Start with a cysteine. It lies in a strand of our target, an acyl-CoA thioesterase from Pseudomonadota, and offers its backbone for a binder's strand to pair with. All the structures here, and every rise or fall in binding, come from computation and have not been checked by experiment.

Here is the target: MSVENGADIRREDFGYRLQIPTRWEDCDAYGHVNNVVYYSWFDTAVTRMLYERGVISLHESPAIGLCVESHCTYYKPVEFPQEIEARVRVGRAGSKSLRYEIALFLEGEDSPAASGYFVHVFVDRHTRRSTPLSGAARGAIADLVVAG

And here is our starting minibinder, 94 residues long: GLDPDIEYYESEDLLFARISLSRDEMQDLLREFLGEDFDLFDDDVDYEELAEGLYRIVEYFFRNYFGLPFDGPLRVYLRPFEDYYVIIIRQFKR

Here is the predicted structure of the unmutated complex.
């Protein structure tokens, strides 16, 4: 069965949530939020989650996280002044990579407005090589990892 | 032969850059750093290898186009579009 509106994607399957207000400046002439802004919402939710859990810092960066793959499926338009309930889970936690899965919901709607994923890999600044996440970082997100 | 389309904003506290590269330009840059056998369009792209190549590309842009120190916290995003790739860089300068 093919569900093109994302009806099989449910809020309760995502352990992290963040409320994000829409911005008037992000809308096109017809009042719809520009599709590229959806990636910004994904980034906001993932980045805030990582910051809140201490995985990333604003002051020190011995390794940098690179989002090497991203995808967004758009189901319905979003308009100002709607608010987005962003939901994040970790669909895959490898030794050196993380796949974040994100869904964006509108108030009162059970199916999402959009869904997608980011794949992050961390690269050590000095070696220029990919580097594993610390045990502390892995522990900090363990509750968000879902079984495949 | 590189001809990127660059949008760039810098303030005292923040750097933002958006670099648009054709599919061929992105492939050529990755191959320069990763070797001629690397193929971005392979179904089985190694994410660790891609990340290492992308890191080298970002470092290259800092040195050759921005003229800025390649240090401090930053985040990098590779976003594919139908005919091109966009590299988005955000850096906090504090």
């Amino acid at each position: 069965m093919s569900v093109e509106n994302g009806a099989d994607i449910r809020r309760e399957d995502f352990g992290y949530r963040l409320q994000i207000p829409t911005r008037w400046e992000d809308c096109d002439a017809y009042g719809h939020v520009n599709n590229v802004v959806y990636y910004s919402w994904f980034d906001t939710a993932v980045t805030r989650m990582l910051y809140e859990r201490g995985v990333i810092s604003l002051h020190e960066s011995p390794a940098i996280g690179l989002c090497v793959e991203s995808h967004c499926t758009y189901y319905k338009p979003v308009e100002f002044p709607q608010e987005i309930e962003a939901r994040v889970r970790v669909g895959r936690a490898g030794s050196k990579s993380l796949r974040y899965e994100i869904a964006l919901f509108l108030e009162g709607e059970d199916s999402p407005a959009a869904s997608g994923y980011f794949v992050h890999v961390f690269v050590d600044r000095h070696t220029r090589r990919s580097t594993p996440l610390s045990g502390a970082a892995r522990g900090a997100i363990a509750d968000l990892v879902v079984a495949g | 032969g590189l001809d990127p389309d660059i949008e760039y904003y810098e303030s005292e506290d923040l750097l933002f850059a958006r670099i648009s590269l054709s599919r061929d330009e992105m492939q050529d840059l990755l191959r320069e750093f990763l070797g001629e056998d690397f193929d971005l369009f392979d179904d089985d792209v190694d994410y660790e290898e891609l990340a290492e190549g992308l890191y080298r590309i970002v470092e290259y842009f800092f040195r050759n186009y921005f003229g800025l120190p390649f240090d401090g916290p930053l985040r990098v995003y590779l976003r594919p579009f139908e005919d091109y790739y966009v590299i988005i860089i955000r850096q906090f300068k504090r």

That cysteine is C67, and it pairs with V76 and L78 in the binder's third strand. Alongside, the binder's second helix covers the target's hydrophobic L66, V68, V121 and V123 and reaches a target loop carrying R125, R128, R129 and S130. We compare each design with its parent, the best design up to that point.

## Design 1: Y77I

With Y77I, predicted binding is stronger. In the third strand, the tyrosine hydrogen-bonds to target D43 and rests against D43, C67 and F118. Isoleucine gives up the hydrogen bond but stays against D43 and C67, while binder R75 gains a salt bridge to D43. Perhaps a compact, beta-branched side chain suits this strand better. This becomes the parent.

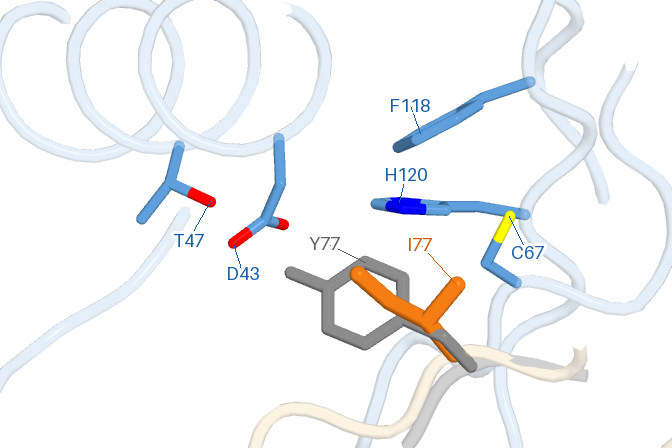
Y77I near target D43, C67 and F118, with the old side chain gray, the new one orange and target residues blue. Only one of the repeated predictions is pictured each time, with dashes for its possible hydrogen bonds; the text follows the consensus of the predictions, so the two can differ.

## Design 2: D71F/L78F

D71F/L78F is predicted to diminish binding sharply. Loop position 71 trades a glancing contact with target R125 for one with R128. In the strand, F78 keeps the pairing with C67 and leans on target V68. Meanwhile, binder E52 loses its salt bridge to R129 and its bond to the S130 backbone. The added bulk may shift the helix, though we cannot say which substitution is responsible. We keep neither.

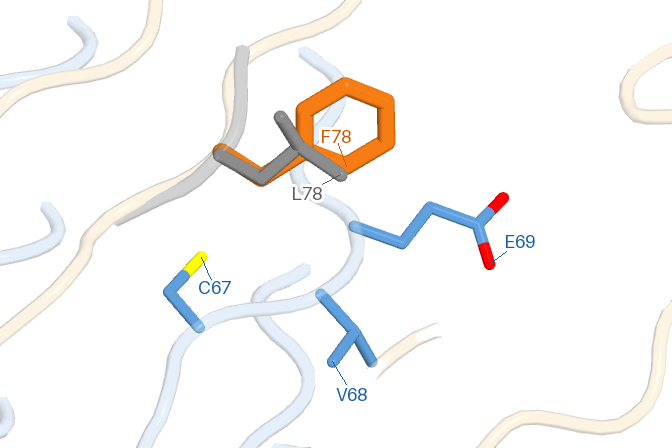
L78F beside target C67, V68 and E69.

## Design 3: F92Y

F92Y leaves predicted binding about the same. Either ring, projecting from the fourth strand, lies against target L58. The salt bridge from binder R75 to D43 disappears without evident cost, so it may not explain the earlier gain. The parent stays.

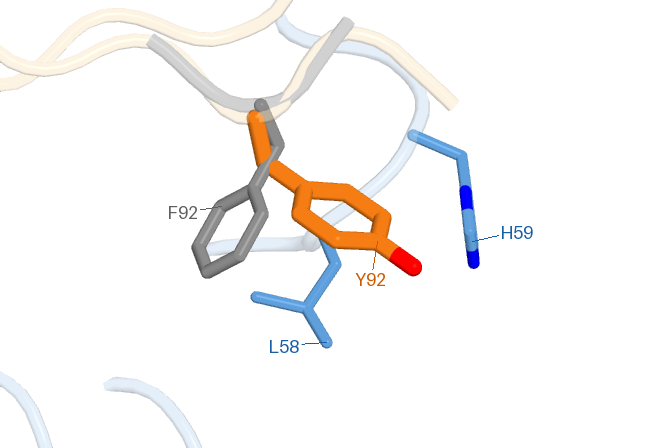
F92Y next to target L58 and H59.

## Design 4: F70I

The modelled interaction holds steady with F70I. This loop residue loses its backbone hydrogen bond to target R125, and binder L54 and Y55 lose contact with L66. New contacts may compensate: binder E59 settles against R128, and binder R90 forms a salt bridge with D43. We stay with phenylalanine.

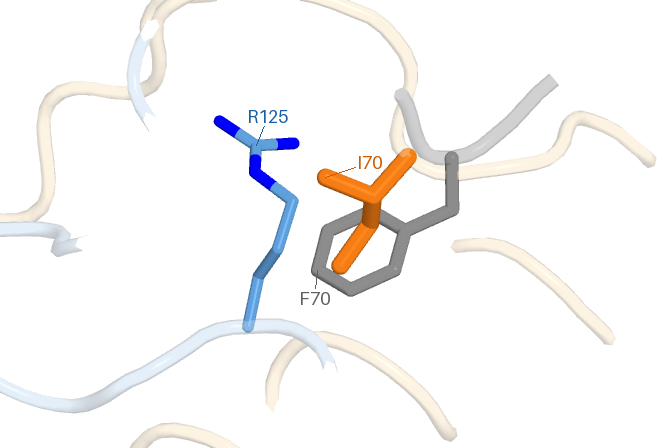
F70I alongside target R125.

## Design 5: A51S/Y55L

A51S/Y55L is far less likely to bind, by the model. In the parent's helix, A51 sits against target V121, while Y55 spans L66, V123, R125 and R128 and hydrogen-bonds to the R125 backbone. The variant cannot be placed reliably, so we have no new contacts to read. Serine brings polarity to a greasy spot, and leucine lacks tyrosine's reach and hydroxyl. Either could be costly, and both are dropped.

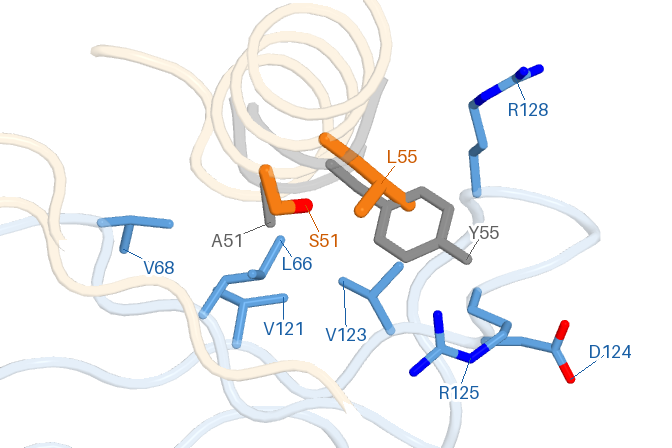
A51S/Y55L among target L66, V121, V123, R125 and R128.

## Design 6: Y47L

Y47L is expected to enhance affinity. Early in the second helix, tyrosine touches target V68, E69 and V119 and hydrogen-bonds to E69. Leucine keeps only V68, so the contacts alone don't explain the gain. Leucine does favor helices, and it may fit more easily here. We carry it forward.

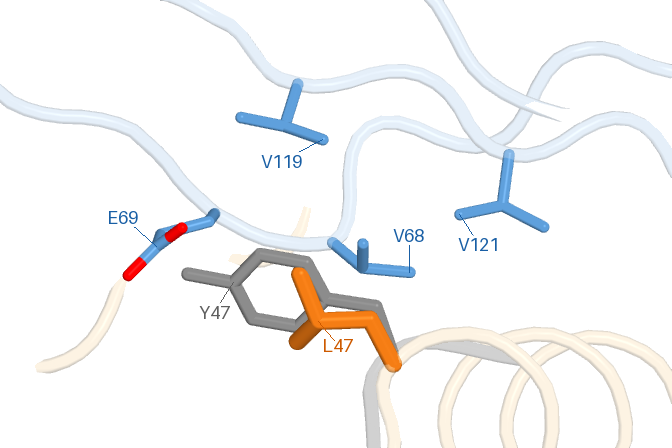
Y47L facing target V68, E69 and V119.

## Design 7: R75Y/R79T

For R75Y/R79T, predicted binding is weaker. Both lie in the third strand. Position 75 leaves target T47 for I56 and a hydrogen bond to the S57 backbone, while position 79 stays against target Y39. Over in the helix, binder E52 loses its salt bridge to R129 and its packing against S130, which may outweigh the new contacts. The parent is unchanged.

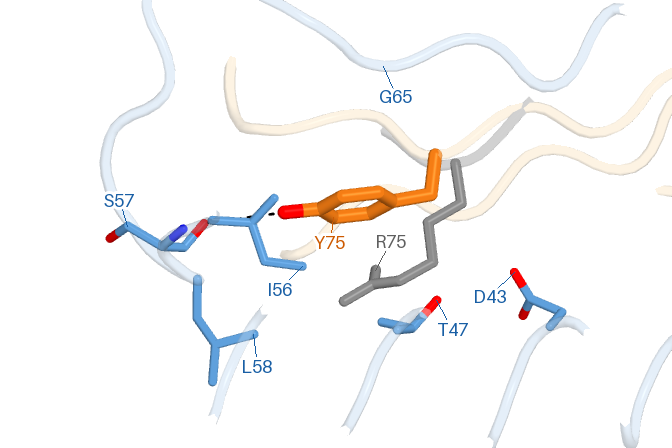
R75Y with target T47, I56 and S57.

## Design 8: E52K

With E52K, the modelled interaction gets much weaker. The parent's glutamate reaches from the helix to form a salt bridge with target R129 and hydrogen bonds with the backbone and side chain of S130. The lysine variant yields no trustworthy bound structure. A likely reason is that lysine cannot accept those bonds and brings positive charge to an arginine-rich loop. We set it aside.

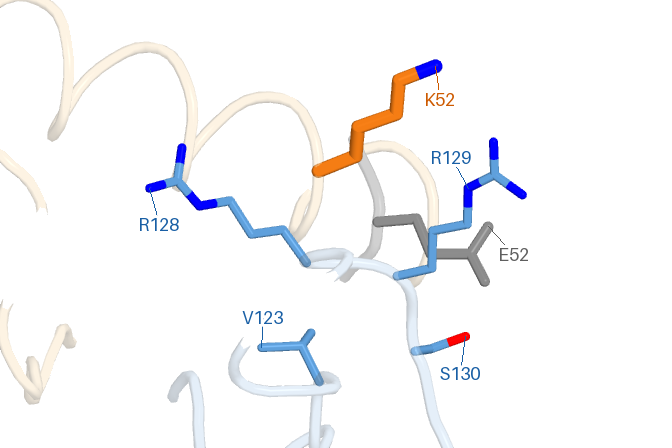
E52K near target R128, R129 and S130.

## Design 9: E52H

E52H is expected to reduce affinity, though less severely than lysine. Histidine lies against target R128 and R129 and bonds to the R128 backbone, but lacks glutamate's salt bridge and links to S130. Binder E48 now bonds to S130, and binder E49 pairs with R129. A mostly neutral residue seems to allow partial rescue by its neighbors. Glutamate stays.

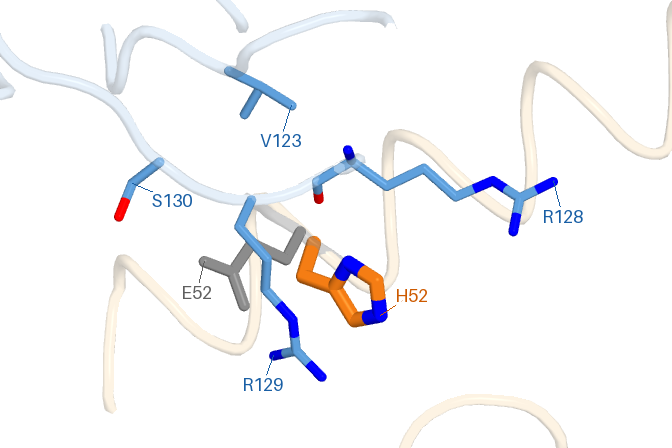
E52H beside target V123, R128, R129 and S130.

## Design 10: L47W/R79D

Predicted binding is far weaker for L47W/R79D. In the parent, L47 meets target V68 and R79 meets target Y39; for the variant, no dependable placement emerges. Tryptophan might crowd the helix, consistent with leucine outperforming tyrosine there. But the charge reversal in the strand could matter just as much. Neither is retained.

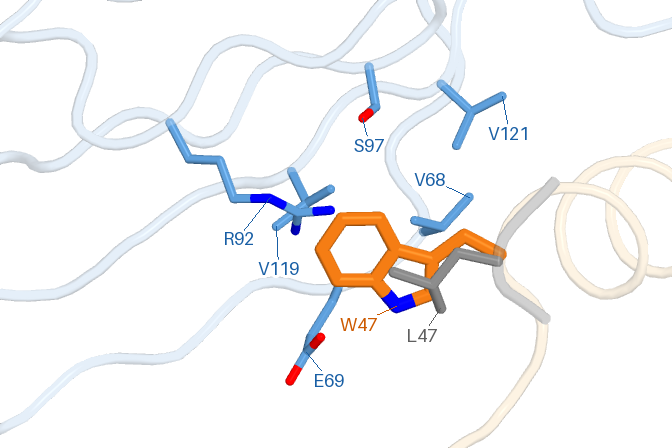
L47W near target V68, E69, V119 and V121.

## Design 11: G72E/P73H

G72E/P73H is predicted to diminish binding greatly. In the loop before the third strand, G72 makes a backbone hydrogen bond to target R125, and P73 nestles against target L58, H59 and S61. Their replacements merely brush this surface. The turn may need glycine's flexibility, or histidine may fit poorly. We keep the parent.

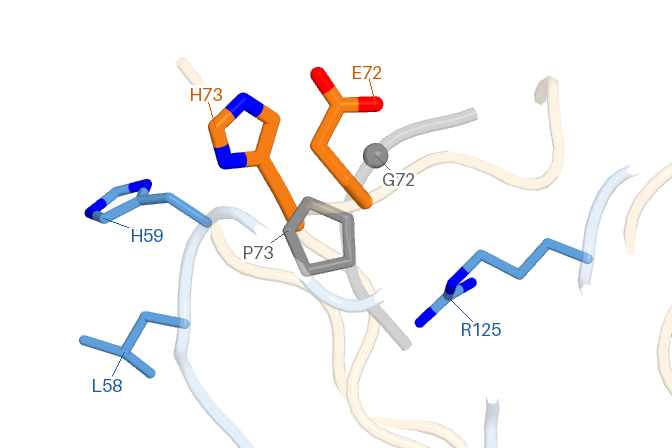
G72E/P73H near target L58, H59 and R125, with the old binder laid onto the new pose.

## Design 12: P73N/R75S

P73N/R75S is predicted to boost binding. In the loop, asparagine keeps proline's contacts with target L58 and S61, lets go of H59, and adds hydrogen bonds to S61 and the S57 backbone. In the strand, serine swaps arginine's contact with target T47 for a hydrogen bond to D43. Short polar side chains seem to suit these partners, although we cannot divide the credit. This is our new parent.

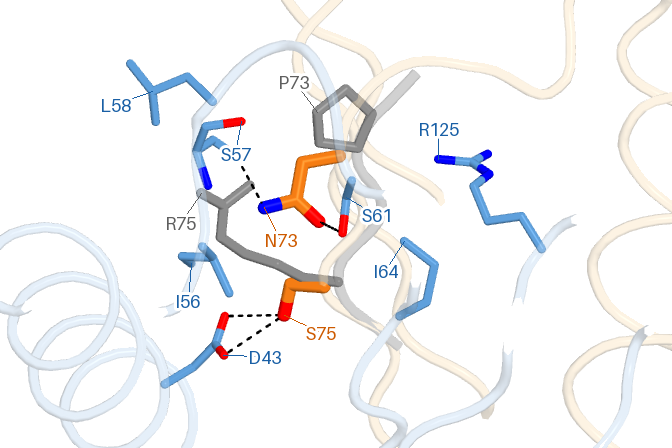
P73N/R75S with target D43, S57, L58 and S61.

## Design 13: Y8W/E49L

Y8W/E49L is about as likely to bind as the parent, by the model. Position 8 is in the first strand and position 49 in the second helix. Neither holds a lasting contact with the target, before or after, and we leave both as they were.

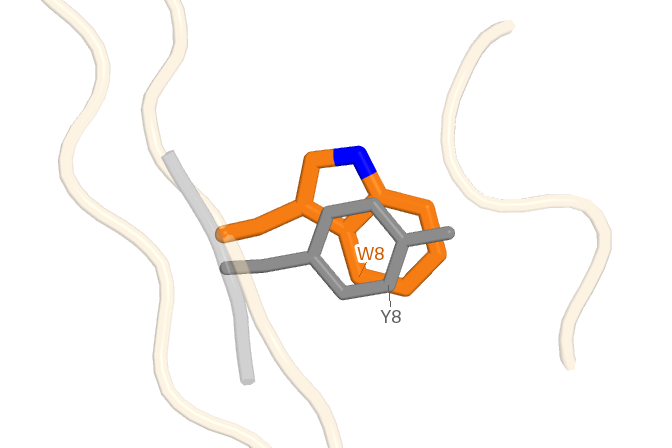
Y8W, with no target residue close enough to draw.

## Design 14: D28R

D28R is expected to have little effect on affinity. It reverses a charge in the first helix, but neither side chain engages the target, which probably explains the indifference. The parent stands.

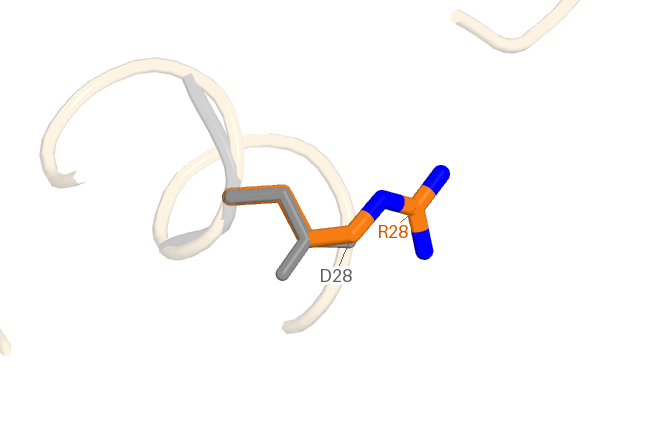
D28R, with no target residue in range.

## Design 15: D3N

With D3N, predicted binding is essentially unchanged. This loop position near the binder's amino terminus makes no stable target contact, whether charged or neutral. We retain aspartate.

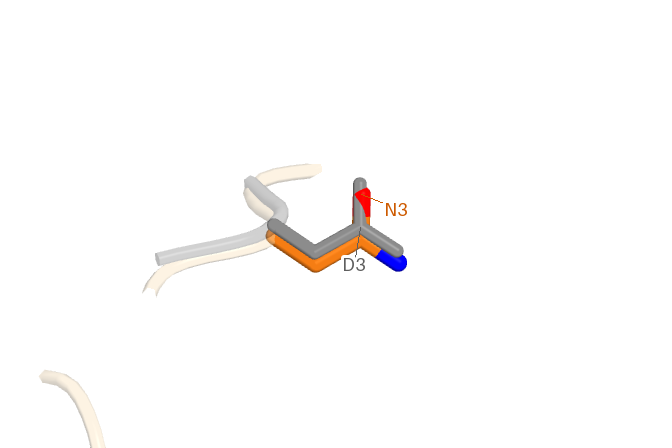
D3N, shown without any nearby target residue.

## Design 16: S20I/Y60F

S20I/Y60F leaves the modelled interaction much as it was. Each substitution removes a hydroxyl, one in the second strand and one in the second helix, at positions with no consistent target partner before or after. Neither goes forward.

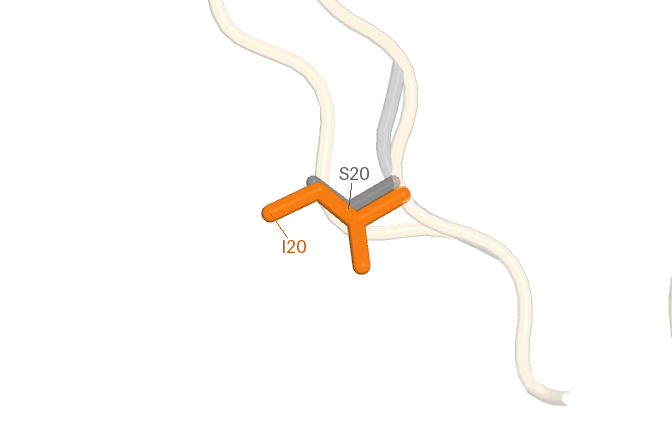
S20I, with the target too distant to draw.

## Design 17: R18T/L40V

R18T/L40V is expected to reduce affinity substantially. In the second strand, R18 only grazes target V36, and threonine loses even that. Loop position 40 has no regular target contact either way. Elsewhere, binder R90 gains a hydrogen bond to target T44, while binder L54 and F70 lose their links to L66 and R125. Those same losses are tolerated with F70I, so the contacts don't explain this result. We discard the pair.

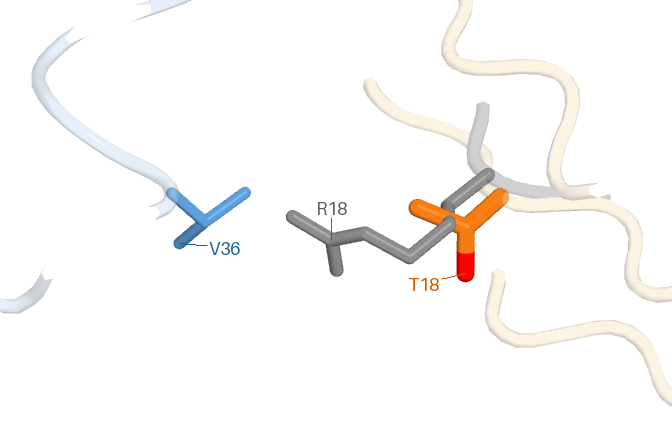
R18T near target V36.

## What the target asks for

The best design overall is design 12, which carries Y47L/P73N/R75S/Y77I. Its predicted binding is far stronger than that of the starting design, and its interface is modelled with confidence.

Here is its sequence: GLDPDIEYYESEDLLFARISLSRDEMQDLLREFLGEDFDLFDDDVDLEELAEGLYRIVEYFFRNYFGLPFDGNLSVILRPFEDYYVIIIRQFKR

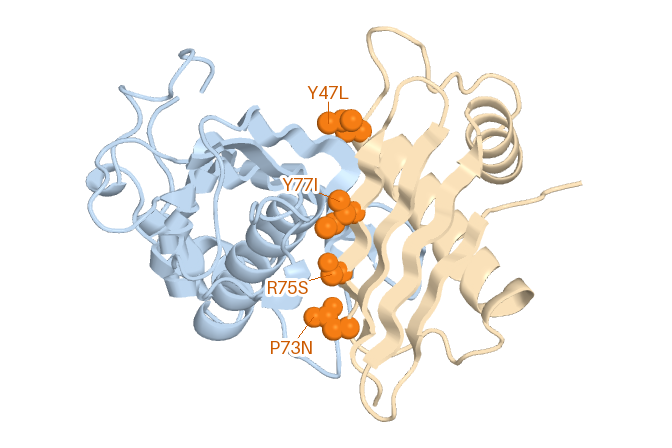
The whole final complex, with the target pale blue, the binder pale orange and the side chains of Y47L/P73N/R75S/Y77I as orange spheres.

So what do the predictions favor? They favor a binder strand paired with target C67 through V76 and L78, with isoleucine rather than tyrosine between them. Leading into that strand, they favor short polar side chains, N73 and S75 together, bonding to target S57, S61 and D43.

On the binder's helix, they favor a moderate-sized hydrophobic residue at 47, against target V68. The best design also keeps small A51 against target V121 and aromatic Y55 reaching from the hydrophobic patch to the arginine-rich loop. The clearest single preference is for glutamate at 52, facing target R129 and S130.

The predictions argue against histidine at 52, and strongly against lysine. They also disfavor A51S/Y55L, D71F/L78F, G72E/P73H, R75Y/R79T, L47W/R79D and R18T/L40V, though each of those warnings applies to the pair. Substitutions away from the interface bring no predicted gain, so the positions to attend to are those on the paired strand, the loop before it and the helix beside it.